Interviewer: The target is a GNAT family acetyltransferase from Bifidobacterium: MDAITPQFALKLTDAHARDSDQVVLVALDDDHVIGFAELLRTPRPPIDRPEAAELASLYVLADRRRQGVGRMLVEAGKRAVGNDRLALWVAGFNDNAQGFYRHIGFHETGLTQTEDMGLELEMTNY

The starting design is a 66-residue minibinder: MIKIEAIKPKELTEEEIKKVIEVEKELEKAKNEKEAEKVVKEVNEKYGPPFSYPLIKYLAEYLNKK

Predicted structure:
């Protein structure tokens, strides 16, 4: 194990230090972290949507799901990046995540990719 | 009450870095989402927001690698 193991923690506590394109949000229930979102003002290739931002990560603790936390993170993310138009990748096997995204206004665009972890589907909310 | 906050850059003390390293090692041992979330909940209980902020992102990144 190399001496840079703490850098993952520094990335999380220093989200804007070197990349003004990235926005990181946490959901707190009192002082407990229950969810997280990461957005990019400019989508990464192969997403080819200069008019949109990318929702790069969204996670809510399993026992806190279906309480509106994910929607709160997405809505706050739009405000933080200054863009209501979002694009994302979701795993083709992840029916629950796909259902959540459809519920809050996303739809599959038809673009797909295959990465190390399998098939991914592009979705947008516009 | 649930609120959304942006994570802001902060400088960690040596002691804070040691605690984060300890927690990252525990997360690396987790075999599934349930075990990883247990670590996050323990950090929430023991240390609070400064130390719990990095771990939820680490958990999300861990799960994305699976």
């Amino acid at each position: 194990m190399d001496a840079i193991t703490p850098q993952f923690a520094l990335k999380l506590t220093d989200a804007h230090a070197r990349d003004s394109d990235q926005v990181v949000l946490v959901a707190l229930d009192d002082d407990h972290v229950i969810g997280f979102a990461e957005l990019l003002r400019t989508p990464r290739p192969p997403i080819d949507r200069p008019e949109a931002a990318e929702l790069a990560s969204l996670y809510v603790l399993a026992d806190r799901r279906r309480q509106g936390v994910g929607r709160m993170l997405v809505e706050a993310g739009k405000r933080a990046v200054g863009n209501d138009r979002l694009a994302l990748w979701v795993a083709g096997f992840n029916d629950n995540a796909q259902g959540f995204y459809r519920h809050i206004g996303f739809h599959e665009t038809g673009l797909t990719q295959t990465e190390d972890m399998g098939l991914e589907l592009e979705m947008t909310n516009y | 009450m649930i609120k959304i906050e942006a994570i802001k850059p902060k400088e960690l003390t040596e002691e804070e870095i040691k605690k984060v390293i300890e927690v990252e090692k525990e997360l690396e041992k987790a075999k599934n989402e349930k075990e990883a979330e247990k670590v996050v909940k323990e950090v929430n209980e023991k240390y609070g927001p400064p130390f719990s902020y990095p771990l939820i992102k680490y958990l999300a990144e861990y799960l994305n690698k699976k």

Where do they meet?

Designer: The binder's strand pairs with the target strand spanning Val24 to Leu28. Its second and third helices cover target Val33, Phe36, Tyr59 and Leu61, while its first lies near the target's N-terminus. Every structure and binding effect here is computed, not measured. Each candidate is built on and compared with the reference, the best design so far.

Interviewer: What does I56L do?

Designer: Binder Ile56 rests on target Val33. The candidate comes out level in the prediction. Leucine also reaches target Phe36 and Tyr59, without evident benefit.

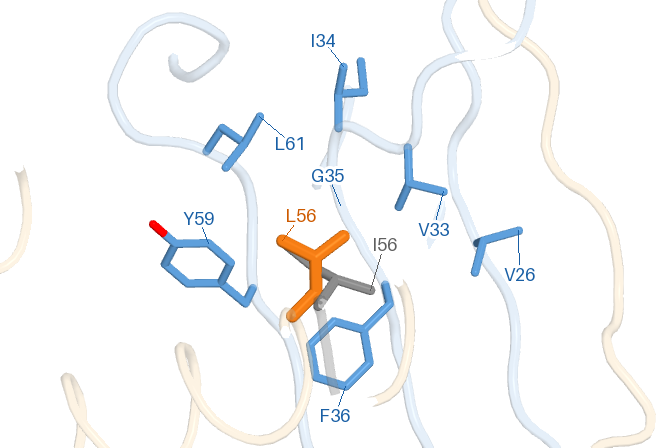
I56L near target Val33, Phe36 and Tyr59, with the old side chain gray, the new orange and target residues blue. Here and below, any dashes link polar atoms that lie close in one sampled model; only those that persist from model to model count as bonds in the text.

Interviewer: And P9N/E37L?

Designer: Binder Pro9 touches target Asp14; binder Glu37 hydrogen-bonds to target Tyr59 and the Ala62 backbone. The pair comes out behind, with no reliable placement. Leucine's side chain cannot make those bonds, a plausible cause, though neither substitution is isolated.

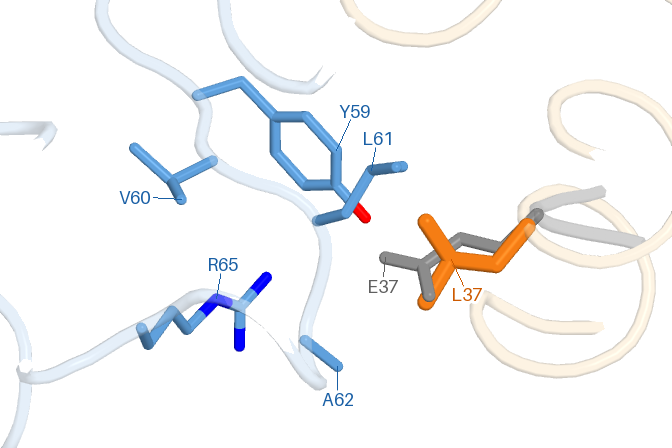
E37L overlaid on the reference pose, near target Tyr59, Ala62 and Arg65.

Interviewer: What about L12I?

Designer: Binder Leu12 grazes target Thr13. The substitution is expected to reduce affinity, and the docking becomes uncertain. So faint a contact doesn't explain that.

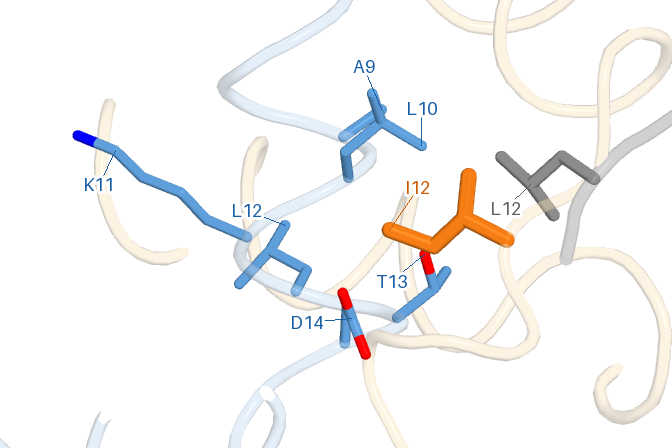
L12I overlaid on the reference pose, near target Thr13.

Interviewer: How does E61V fare?

Designer: Binder Glu61 brushes target Phe8. Predicted affinity is essentially unchanged. Valine finds no lasting contact, suggesting this position contributes little.

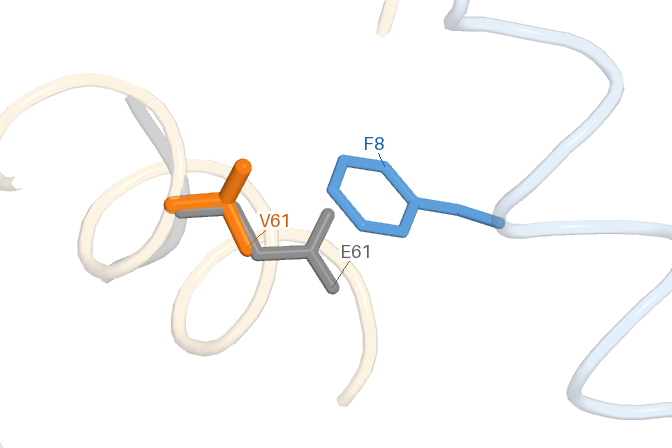
E61V beside target Phe8.

Interviewer: And E5K/L59M?

Designer: Binder Glu5 pairs its backbone with target Val26 and touches Leu28; binder Leu59 has no stable partner. The prediction is a tie. Lysine keeps both contacts and methionine reaches target Tyr59, while the binder's first three residues lose contacts, perhaps offsetting any gain.

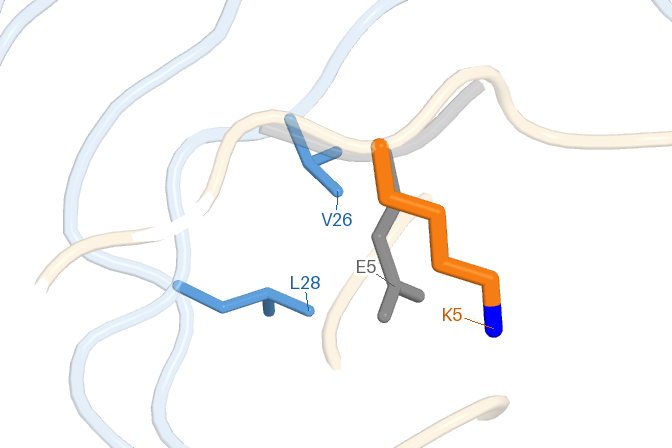
E5K beside target Val26 and Leu28.

Interviewer: What happens with I4F/E37I?

Designer: Binder Ile4 nestles among target Leu25, Ala27, Met72, Leu73 and Ala76, and binder Glu37 bonds to target Tyr59 and Ala62. This candidate falls behind in the prediction and cannot be placed reliably. Phenylalanine may crowd the pocket, or losing the glutamate may be responsible.

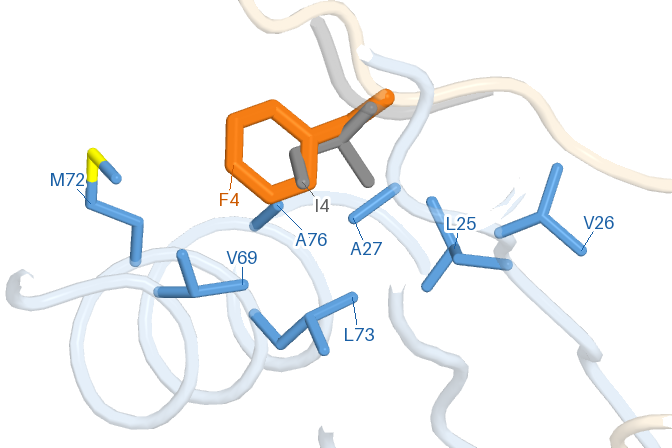
I4F among target Leu25, Ala27, Met72 and Leu73.

Interviewer: And K8R?

Designer: Binder Lys8 sits in a loop without a steady partner. Affinity is expected to stay about the same. Arginine finds no partner either and preserves the charge.

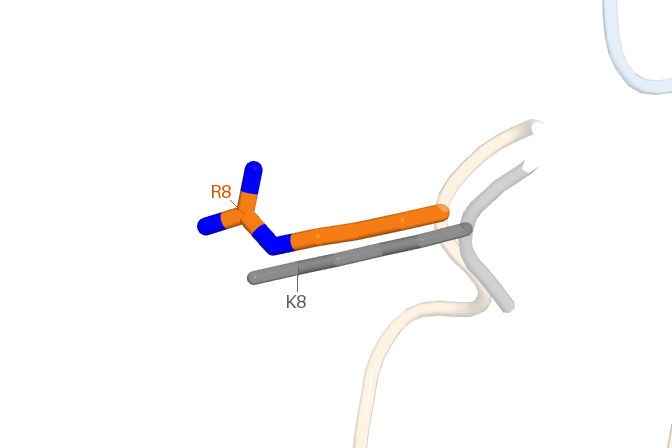
K8R, with no target residue close enough to draw.

Interviewer: What about E5K/L12M?

Designer: Binder Glu5 lies along target Val26 and Leu28, and binder Leu12 skims target Thr13. The pair is expected to reduce affinity. No dependable pose emerges. Both replacements of binder Leu12 coincide with this problem, so it may support the loop's shape, although E5K could contribute.

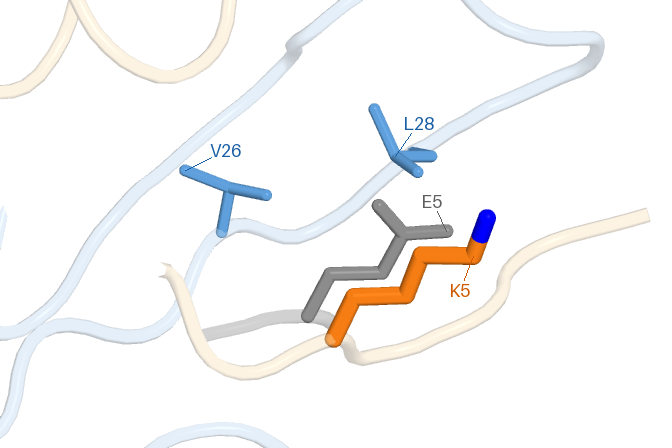
E5K near target Val26 and Leu28.

Interviewer: What does V40W do?

Designer: Binder Val40, on the second helix, only just reaches target Val33 and Leu61. The substitution is expected to enhance affinity greatly, and this candidate becomes the reference. Tryptophan lies against target Val33, Gly35, Tyr59 and Leu61 and hydrogen-bonds to the Val33 backbone. Its ring probably fills hydrophobic space that valine leaves open, while supplying an NH donor. The binder shifts, bringing its Asn64 onto target Ser57 and giving up some contacts around target Leu28 to Asp30.

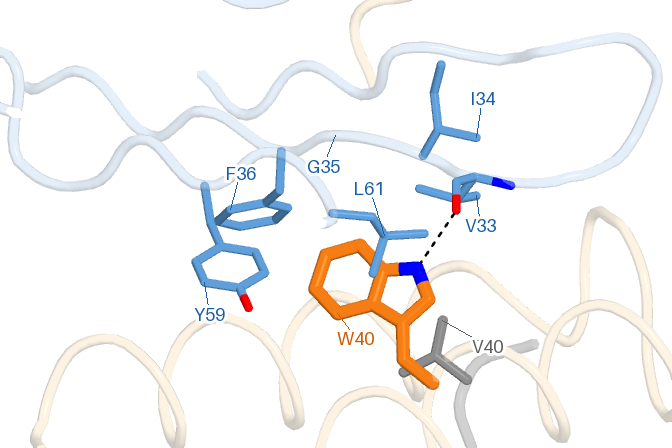
V40W among target Val33, Gly35, Tyr59 and Leu61.

Interviewer: And L63V?

Designer: Binder Leu63, on the third helix, leans on target Tyr59. The candidate comes out behind in the prediction. Valine keeps that contact, but binder Lys41 loses target Leu61 and binder Asn64 loses target Ser57. The shorter, beta-branched side chain may alter how the helices sit.

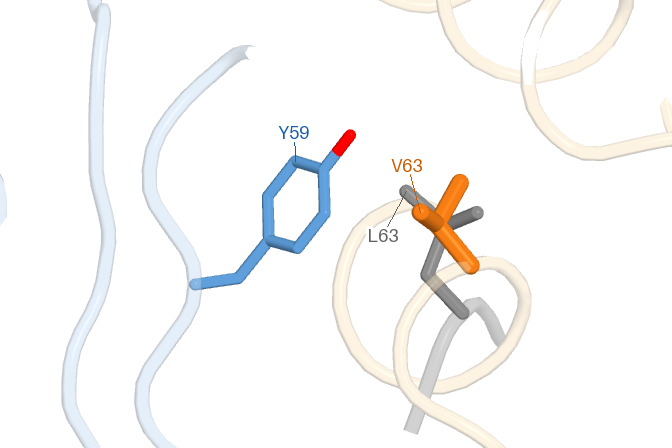
L63V beside target Tyr59.

Interviewer: How about K66R?

Designer: The binder's terminal Lys66 grazes target Glu120. The prediction hardly moves. Arginine brushes target Phe93 instead, apparently just as marginally.

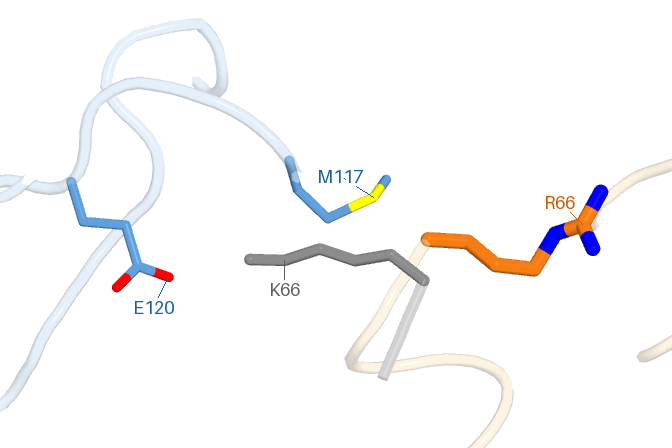
K66R near target Met117 and Glu120.

Interviewer: And M1I/I17M?

Designer: Binder Met1 now skims target Leu28 to Asp30, and binder Ile17 has no persistent contact. Predicted affinity holds steady. Isoleucine skims the same residues and methionine just reaches target Ala9, so both positions look peripheral.

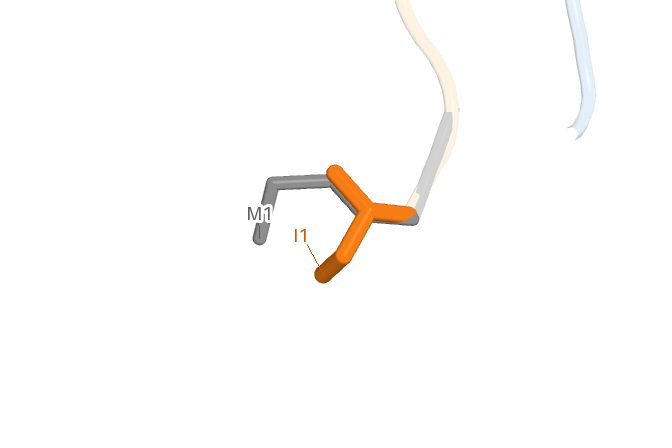
M1I, with no target residue close enough to draw.

Interviewer: What happens with K3L/N44Y?

Designer: Binder Lys3 pairs its backbone with target Leu28. Binder Asn44 touches target His32 and hydrogen-bonds to the Val33 backbone. The pair is expected to reduce affinity sharply, and leaves no trustworthy pose. Tyrosine may be too bulky for asparagine's close polar fit, but K3L could share the blame.

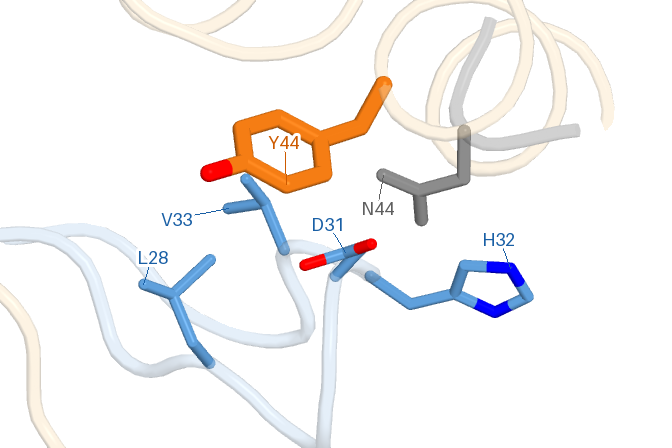
N44Y overlaid on the reference pose, near target His32 and Val33.

Interviewer: And E11D/L63Y?

Designer: Binder Glu11 has no regular partner, while binder Leu63 meets target Tyr59. This candidate comes out far behind in the prediction. Aspartate grazes target Thr13, and tyrosine holds no stable contact. Binder Lys41 and Asn64 lose the same contacts as with L63V, which points toward position 63 without proving it.

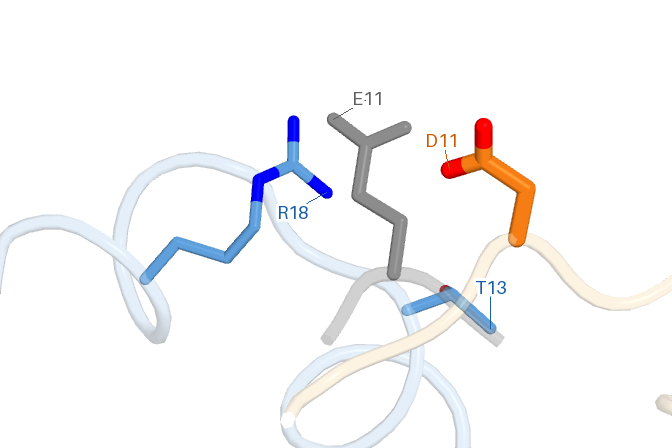
E11D near target Thr13 and Arg18, with the reference binder overlaid on the candidate's pose.

Interviewer: What about E5L?

Designer: Binder Glu5 contacts target Val26 and Leu28. The result is about even. Leucine retains both, as befits strand pairing that runs through the backbone.

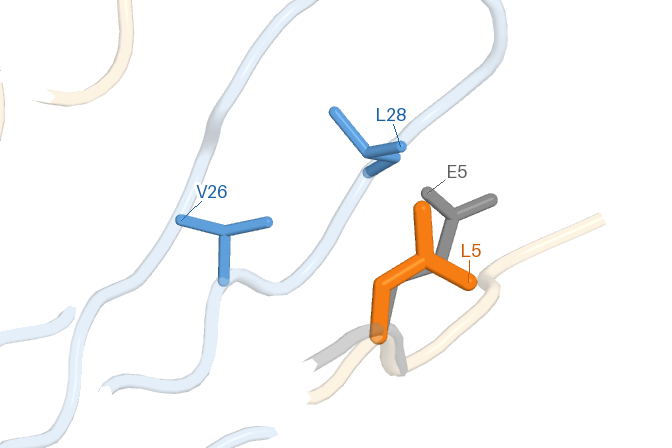
E5L beside target Val26 and Leu28.

Interviewer: And E11F/G48S?

Designer: Binder Glu11 and Gly48 occupy loops, neither steadily touching the target. The candidate comes out ahead in the prediction and becomes the reference, retaining V40W. Serine brushes target Asp31, while phenylalanine has no lasting contact. Those contacts don't explain the gain, and neither substitution can take sole credit.

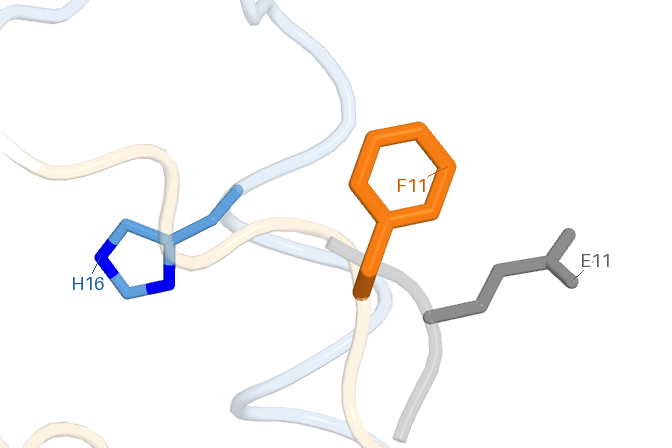
E11F near target His16.

Interviewer: How does I21K/S52I fare?

Designer: Binder Ile21 lightly touches target Ala9, as binder Ser52 does target Val33. The pair is expected to reduce affinity. Isoleucine settles against target Val33, but lysine makes no steady contact, the binder moves, and its Lys41 leaves target Leu61. Either the new charge or the added bulk might disturb the fit.

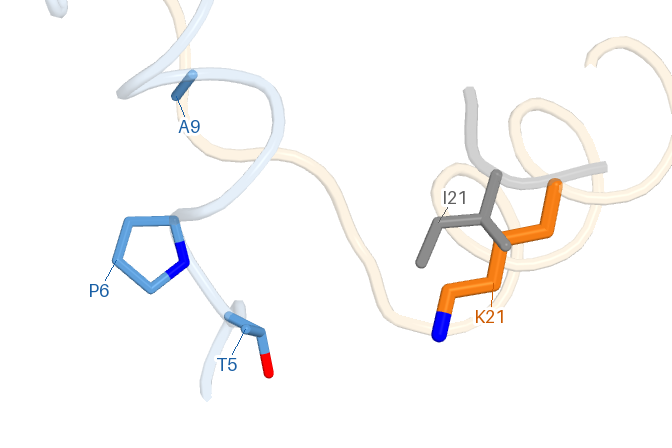
I21K near target Thr5, Pro6 and Ala9.

Interviewer: And I56L/N64G?

Designer: Binder Ile56 touches target Val33, and binder Asn64 touches target Ser57. The candidate comes out behind. Leucine keeps its contact, glycine merely grazes target Leu58 and Tyr59, and binder Trp40 loses target Gly35. Since I56L alone is neutral in the starting design, glycine is the likelier cause: it removes a side chain and may loosen the helix.

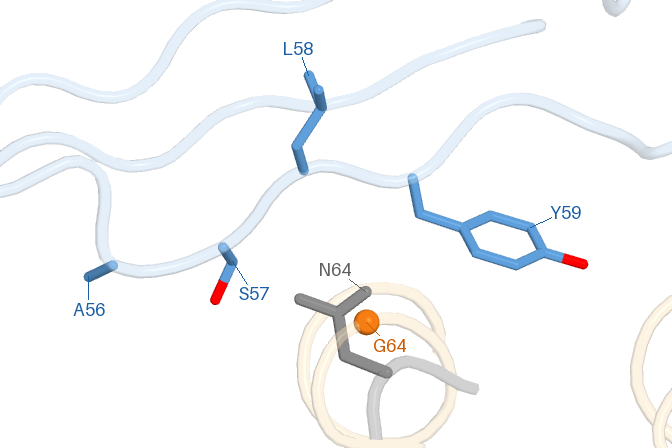
N64G near target Ser57, Leu58 and Tyr59.

Interviewer: What about E5K alone?

Designer: Binder Glu5 still meets target Val26 and Leu28. The substitution is expected to reduce affinity. Lysine preserves both contacts, so they offer no explanation. Given the tie for E5K/L59M, its cost may depend on the surrounding sequence.

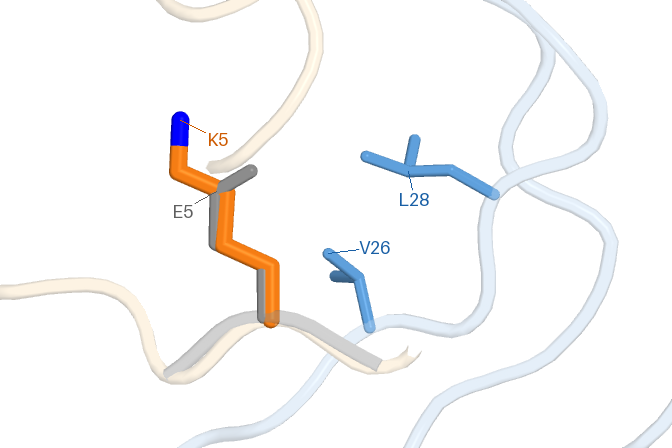
E5K alongside target Val26 and Leu28.

Interviewer: Which design is best overall?

Designer: The one carrying E11F/V40W/G48S, which comes out far ahead of the start, with a confidently predicted interface: MIKIEAIKPKFLTEEEIKKVIEVEKELEKAKNEKEAEKVWKEVNEKYSPPFSYPLIKYLAEYLNKK

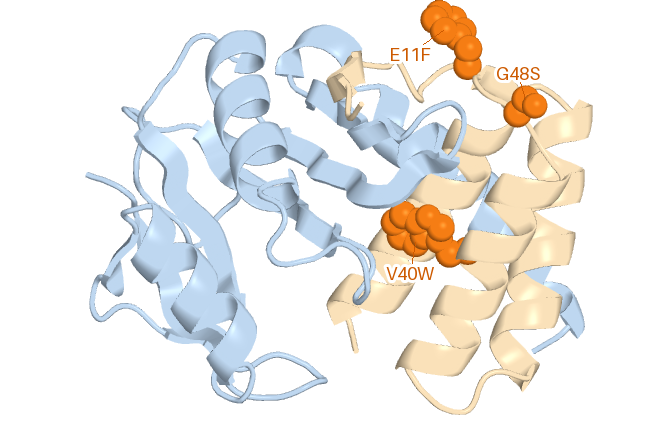
The whole complex, with the target pale blue, the binder pale orange and the E11F/V40W/G48S side chains as orange spheres.

Interviewer: What does this target want from a binder?

Designer: Most clearly, the predictions favor tryptophan at binder position 40, covering the target's Val33, Tyr59 and Leu61 patch while bonding to its backbone. Around it they favor polar partners: binder Glu33 and Glu37 for target Tyr59 and Arg65, binder Lys41 for target Asp63, and binder Asn44 for the target's Val33 backbone. The best model also keeps the paired strand, with binder Ile4 in its hydrophobic pocket. Support for these surrounding residues comes from contacts or double substitutions, so it is less direct.

Elsewhere on the binder, the predictions favor leucine at 12 and 63, asparagine at 64, and Phe11 together with Ser48. They disfavor valine at 63, isoleucine at 12 and, in the best design, lysine at 5. Double substitutions also caution against hydrophobic residues at 37, aromatic rings at 4, 44 or 63, glycine at 64, and I21K/S52I. Extra hydrophobic contact alone, as at position 56, is not enough to improve predicted affinity.